The target was the ClpXP protease specificity-enhancing factor from Sutterellaceae, possibly a single domain of it. Proteins of this family deliver tagged substrates to the ClpXP protease.

Target sequence: MQQSTLVLPLSRPEFKPYIVQALLDWCENEGFTPYMVAVVDDFTQVPREYVNRDDDSIVLCVSREATHQFQIEPEEIRFHARFGETSHEIIIPMNRVAALFPKENPDLMSYFPVTPTTPGQQQNKAAETNDDEDIPVFTKV

The site combined a largely hydrophobic strand surface (Tyr35, Val37, Val59, Ala98, Ala99, Phe101, Tyr111) with flanking loops. One loop carried Asn52, Asp54 and Asp55, and another ran from Lys103 through Pro106 and Asp107 to Met109. The binder was a helical protein of 79 residues that met the site mainly through its first and second helices.

Starting binder: SMSIRERIKEIFNEVRDEMENKDPEMFQELLQLYWRIMRLLREMEASGDGGGSPSREELEELYRLMEEFMELIREFLSQ

Folding the sequences together gives this model.
């Protein structure tokens, strides 16, 4: 057997965006509907009502028909998608992408490691309660 | 004999198109359960490194997810 000298460093993080793009291109060429799974963290922008509360996962259709302005960048995936009547901007850090598969052939599920998002500029995300001024405070003056 | 992974895939493929067309919300739940089962199976195989046993917690979670998966399908078929 001829050993290929093409050593593919496919596990390196900088290749993940290209692998995701290749899988999406393949799905499109085959007429398959790609679904993406992400594990949501504070840097993930998705409608939270669609996030599974047990494991923080979300399953998203990422076909051309379901998305607008779909972009893959080294650090994140961005697109607009409709949820009901409302369009949402979706931002998924590349390190939070857990899987990609065609719904028509889920045997072809590709799994990716999920890692913590590296904070370039950590924002104090006030997702829960940050409304001291909005909450009726019983301040007696 | 057929592995758990192969059985779950076969069941998913049998209901996929009909469920998506008739009950898209239930189909989203099925997708969630499917990926969670497949992820857990993969992790159990990796942690079983060299043929080791899965942990009790992994086994319990797998059974819970499989029960939910099958219950969802039974609910769909009873409609």
């Amino acid at each position: 057997m001829q050993q290929s000298t093409l050593v593919l460093p496919l596990s390196r993080p900088e290749f993940k965006p290209y692998i995701v793009q290749a899988l999406l291109d393949w799905c499109e060429n085959e007429g398959f509907t790609p679904y993406m799974v992400a594990v949501v963290d504070d840097f993930t922008q998705v409608p939270r009502e669609y996030v599974n509360r047990d494991d923080d996962s979300i399953v998203l259709c990422v076909s051309r028909e379901a998305t607008h302005q779909f972009q893959i960048e080294p650090e994140e995936i961005r697109f607009h998608a409709r949820f009901g009547e409302t369009s949402h901007e979706i931002i998924i850090p590349m390190n939070r992408v857990a899987a990609l598969f065609p719904k028509e052939n889920p045997d072809l599920m590709s799994y990716f490691p999920v890692t913590p998002t590296t904070p370039g500029q950590q924002q104090n995300k006030a997702a829960e309660t940050n409304d001291d001024e909005d909450i009726p405070v019983f301040t007696k003056v | 004999s057929m592995s758990i992974r192969e059985r779950i895939k076969e069941i998913f493929n049998e209901v996929r198109d009909e469920m998506e067309n008739k009950d898209p919300e239930m189909f989203q739940e099925l997708l969630q359960l499917y990926w969670r089962i497949m992820r857990l199976l993969r992790e159990m195989e990796a942690s079983g490194d060299g043929g080791g046993s899965p942990s009790r917690e992994e086994l319990e979670e797998l059974y819970r997810l499989m029960e939910e998966f099958m219950e969802l399908i039974r609910e769909f078929l009873s409609q």

All structures and outcomes here were computed, with effects on binding inferred from models of the complex rather than measured.

## Design 1: W35Y

W35Y produced tighter predicted binding. In binder helix 2, Trp35 had rested against target Val37, Ala98 and Met109. Tyrosine kept Val37 and Met109 and exchanged Ala98 for Ala99. An aromatic ring plausibly suited this hydrophobic patch, though so small a shift did not clearly explain the gain. This became the working design.

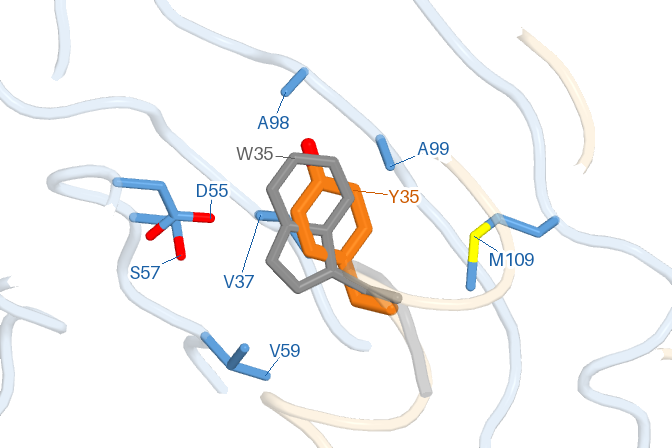
W35Y near target Val37, Ala98, Ala99 and Met109, with the old side chain gray, the new one orange and target residues blue. These views use one predicted model apiece and draw its polar contacts as dashes; the text goes by what most predictions agree on, which may be fewer bonds.

## Design 2: F27Y

When F27Y was introduced into the working design, predicted binding weakened. Phe27 in binder helix 2 had lain against target Lys103, which tyrosine only grazed, and binder Tyr34 lost contact with target Met109. The added hydroxyl may have disturbed a snug nonpolar fit. Phe27 stayed.

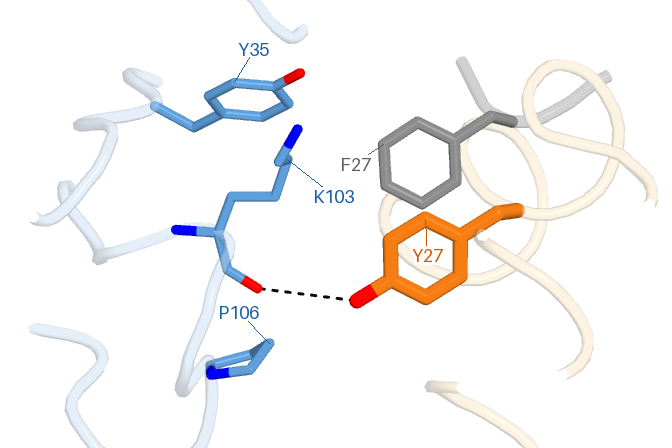
F27Y with target Tyr35, Lys103 and Pro106.

## Design 3: R64Y

R64Y left the modelled interaction essentially undisturbed. Arg64 in binder helix 3 had formed a salt bridge with target Asp54, which tyrosine hardly reached. Binder Glu68 also ceased to sit near Asp54, so relief of that repulsion may have offset the loss. The change was not kept.

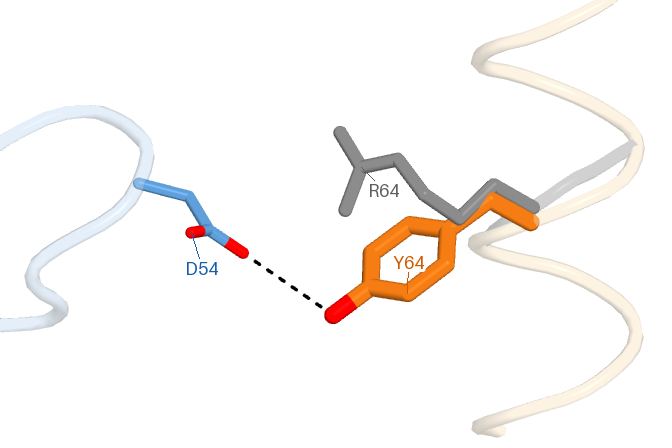
R64Y with target Asp54.

## Design 4: Q32E

For Q32E, predicted binding was sharply down. Gln32 in binder helix 2 had touched target Asn52 and Val59 and hydrogen-bonded to the side chain and backbone of Ser57. With glutamate, the binder could not be placed reliably. The likely reason was that it removed a hydrogen-bond donor and brought negative charge near target Asp54 and Asp55. Gln32 was retained.

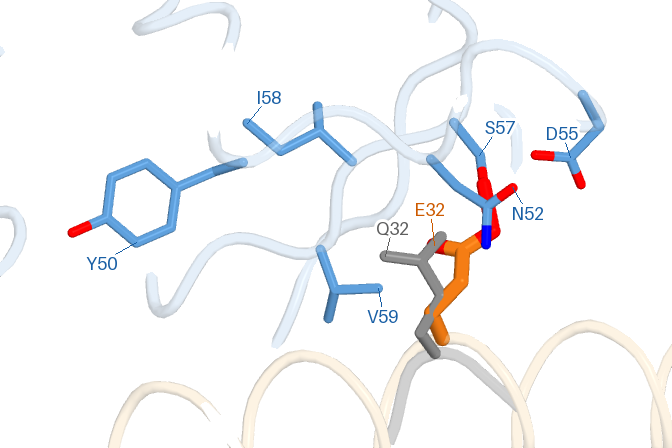
Q32E with target Asn52, Asp55, Ser57 and Val59.

## Design 5: K9V

What K9V produced was much tighter predicted binding. Lys9 in binder helix 1 had formed a salt bridge with target Asp107, and valine kept the contact without the charge pairing. Binder Asn13 now met target Pro106, while binder Tyr34 gained contact with Phe101 and a hydrogen bond to the Pro106 backbone. Binder Arg16 lost its bond to the backbone of target Glu104. The shorter side chain may have let the loop settle better against the binder. K9V joined W35Y in the working design.

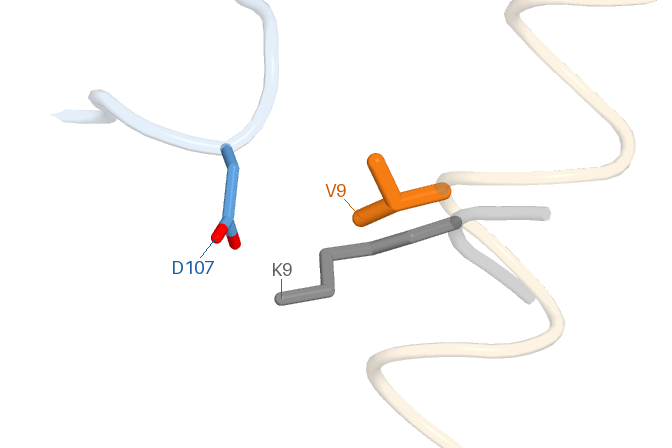
K9V with target Asp107.

## Design 6: R39N

With R39N introduced, predicted binding was essentially unchanged. Arg39 in binder helix 2 had hydrogen-bonded to the backbone of target Ala98 and leaned on Tyr111. The shorter asparagine lost the bond and only brushed the ring, suggesting that neither contact was indispensable. Arg39 stayed.

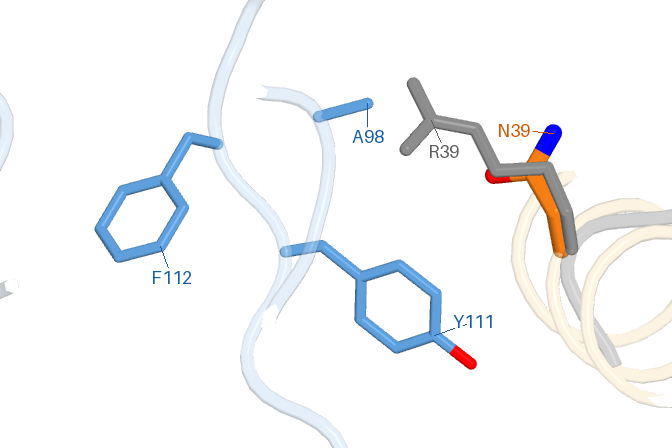
R39N with target Ala98, Tyr111 and Phe112.

## Design 7: Y34M

Y34M neither reinforced nor undermined the modelled interaction. Tyr34 in binder helix 2 had contacted target Phe101, Pro106 and Met109 and hydrogen-bonded to the Pro106 backbone. Methionine retained only the packing with Pro106. Binder Val9 replaced Asn13 against that proline, and binder Arg16 regained its bond to target Glu104. A flexible nonpolar side chain apparently sufficed, but the change was not adopted.

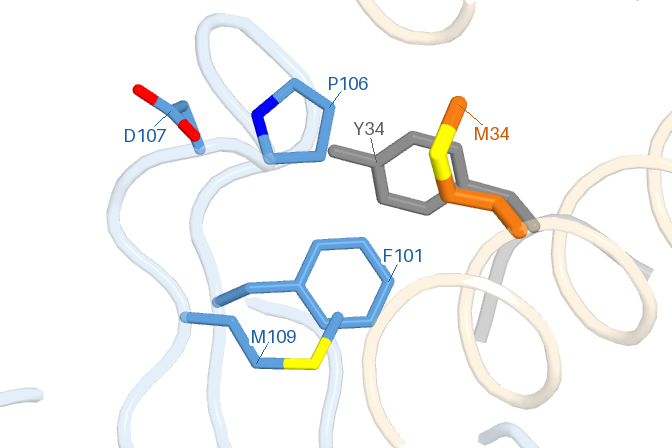
Y34M with target Phe101, Pro106, Asp107 and Met109.

## Design 8: Y34E

The prediction for Y34E was that binding went down. Like methionine, glutamate touched only target Pro106, and again binder Asn13 left that proline while binder Arg16 bonded to Glu104. Such similar contacts pointed to chemistry as the difference: a carboxylate was probably unwelcome on a nonpolar surface beside target Asp107. Tyr34 remained.

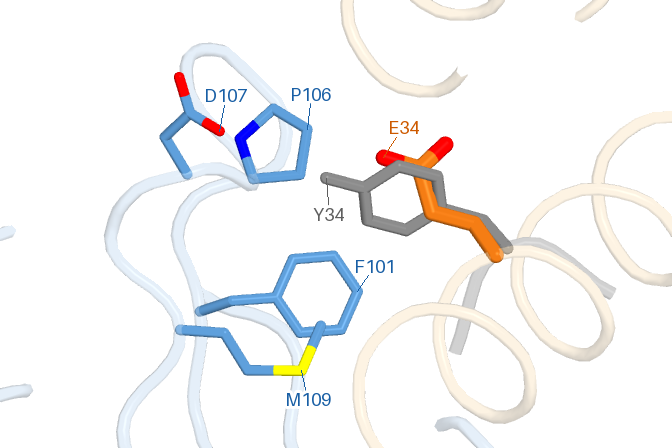
Y34E with target Phe101, Pro106, Asp107 and Met109.

## Design 9: R39Q

R39Q produced weaker predicted binding. Glutamine kept arginine's contact with target Tyr111 but lost the hydrogen bond to Ala98, and binder Arg36 parted from target Asn52. Asparagine had given up the same bond and the same charge without penalty, so the contacts did not readily explain this result. The working design kept Arg39.

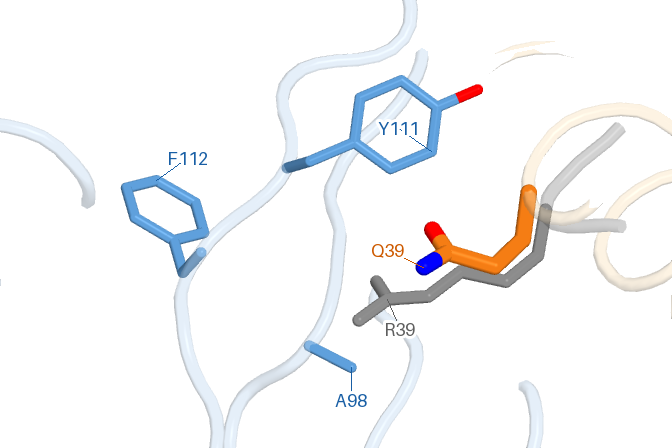
R39Q with target Ala98, Tyr111 and Phe112.

## Design 10: Y35W

When Y35W restored the original tryptophan, predicted binding stayed about level. The larger ring kept tyrosine's contacts with target Val37, Ala99 and Met109 and added Ala98 and Tyr111. However, binder Arg36 lost packing with target Asp54 and Asp55, and binder Arg39 with Tyr111, perhaps cancelling the gain. Tyrosine's earlier advantage was not evident with Val9 present, but Tyr35 was kept.

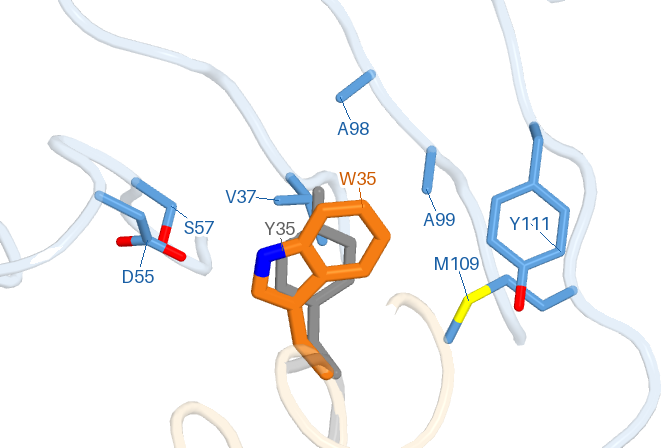
Y35W with target Val37, Ala98, Ala99, Met109 and Tyr111.

## Design 11: Q32H

Under Q32H, the modelled interaction was undisturbed. In the working design, binder Gln32 now hydrogen-bonded to the backbone of target Tyr50 and touched Val59. Histidine lost that bond but lay against Asn52 and Val59. Binder Arg36 lost packing with target Asn52 and Asp54, and binder Glu68 came near Asp54 again. A polar, largely neutral ring seemed tolerable here, though it was not carried forward.

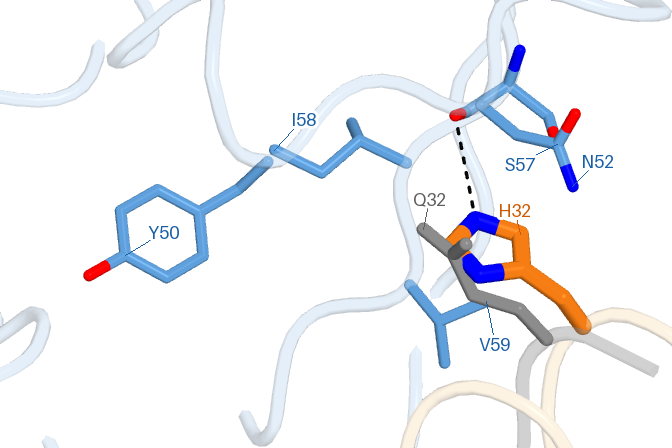
Q32H with target Tyr50, Asn52, Ser57 and Val59.

## Design 12: Q28F

For Q28F, predicted binding was flat. Gln28 in binder helix 2 had hydrogen-bonded to the backbone of target Val59, whereas phenylalanine settled against Tyr50. Aromatic packing appeared to be an even trade for the hydrogen bond, and Gln28 stayed.

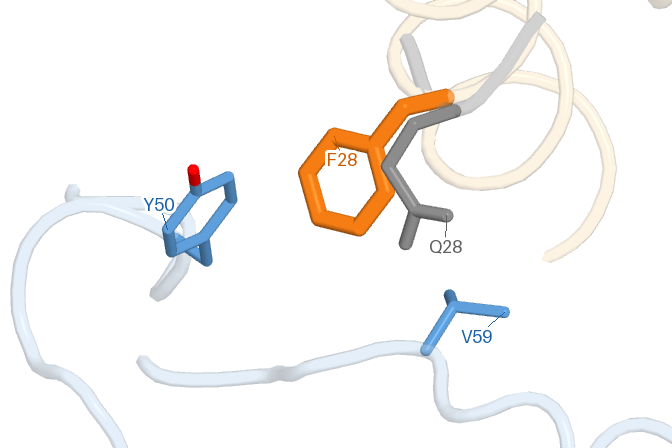
Q28F with target Tyr50 and Val59.

## Design 13: Y35L

What Y35L produced was far weaker predicted binding. Binder Tyr35 had spanned target Val37, Ala99 and Met109, and with leucine no dependable binding arrangement emerged. Since tyrosine and tryptophan had both served, the patch seemed to need a broad aromatic face that a smaller, branched side chain could not supply. The change was dropped.

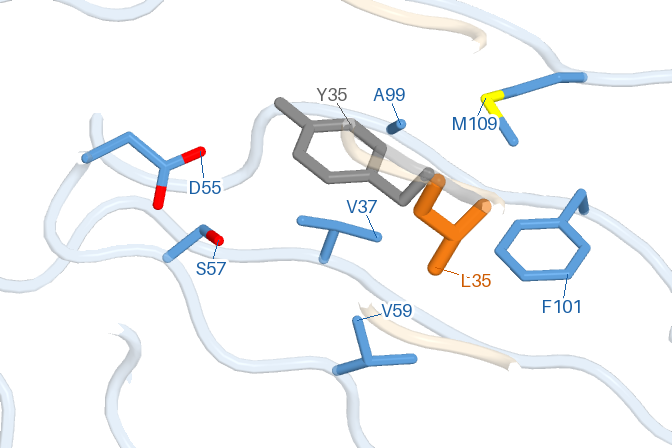
Y35L laid onto the earlier design's pose, with target Val37, Ala99, Phe101 and Met109.

## Design 14: Q32N

When Q32N entered the working design, predicted binding was essentially unchanged. Asparagine gave up glutamine's contacts with target Tyr50 and Val59 but hydrogen-bonded to Asn52 and Ser57. Binder Arg39 also gained a bond to the backbone of target Phe112. Like histidine, asparagine could donate hydrogen bonds without bringing negative charge, which may explain its tolerance. Gln32 remained.

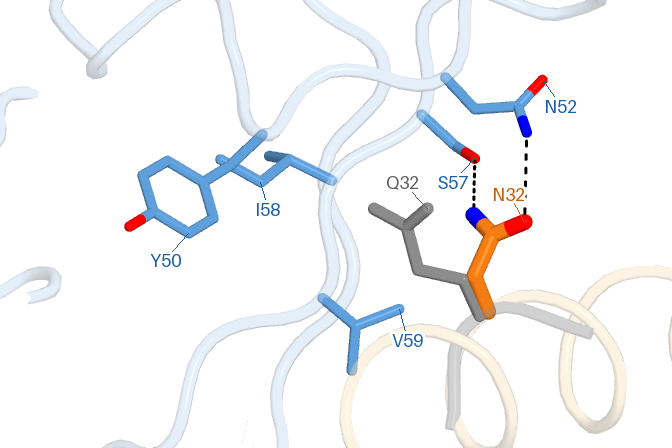
Q32N with target Tyr50, Asn52, Ser57 and Val59.

## Design 15: R42H

Due to R42H, the modelled interaction was reinforced. Both arginine and histidine at this position in binder helix 2 rested against target Tyr111, and binder Arg39 gained a hydrogen bond to the backbone of target Phe112. The compact ring may have fitted Tyr111 better. The new bond was not a sufficient explanation, having also appeared with Q32N without benefit. R42H was added to the working design.

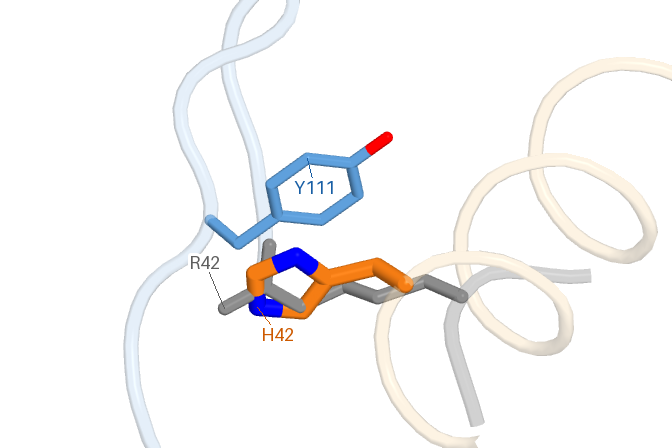
R42H with target Tyr111.

## Design 16: F27R

The call for F27R was a fall in predicted binding. Binder Phe27 had supported target Lys103, whereas arginine made no lasting contact with the target. Binder Arg16 shifted its backbone hydrogen bond from Lys103 to Glu104, and binder Leu31 and Tyr35 lost target Phe101 and Met109, respectively. As with tyrosine, added polarity probably spoiled the fit, here perhaps compounded by repulsion from the lysine. Phe27 was retained.

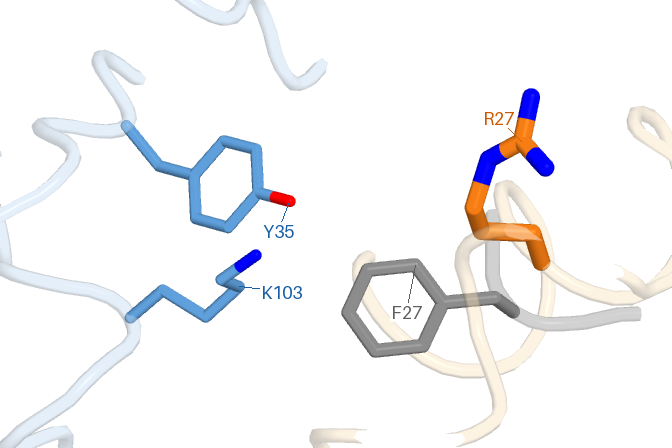
F27R with target Tyr35 and Lys103.

## The final design

The best design overall was K9V/W35Y/R42H, with a confidently modelled interface and far better predicted binding than the start.

Final binder: SMSIRERIVEIFNEVRDEMENKDPEMFQELLQLYYRIMRLLHEMEASGDGGGSPSREELEELYRLMEEFMELIREFLSQ

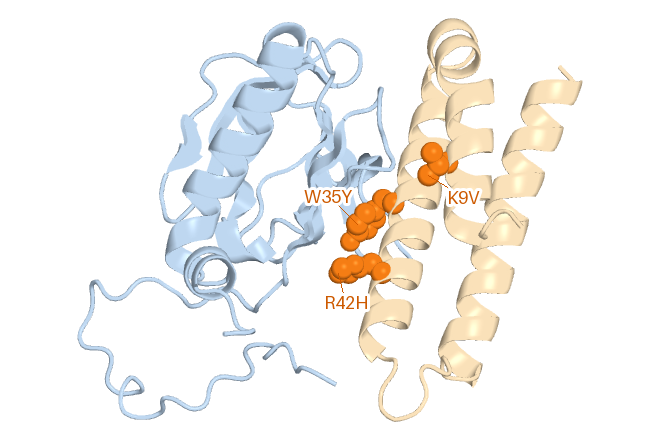
The final complex, with the target pale blue, the binder pale orange and side chains that differ from the start as orange spheres.

## What the target wanted

The predictions favored a hydrophobic centre on binder helix 2, above all an aromatic residue at position 35 over target Val37, Ala99 and Met109. Binder Leu31, never varied, covered target Tyr35, Val59 and Phe101. Position 34 accepted tyrosine or methionine against target Pro106, and position 27 did best with phenylalanine beside Lys103.

Around that centre, the models favored valine over lysine at binder position 9, histidine over arginine at 42, and a neutral hydrogen-bond donor at 32. Position 39 accepted arginine or asparagine, and positions 28 and 64 tolerated the aromatic replacements tried. Binder Glu20 and Arg36, also untested, formed salt bridges with target Lys103 and Asp54/Asp55, respectively.

The predictions argued most strongly against glutamate at binder position 32 and leucine at 35. They also disfavored glutamate at 34, glutamine at 39, and tyrosine or arginine at 27.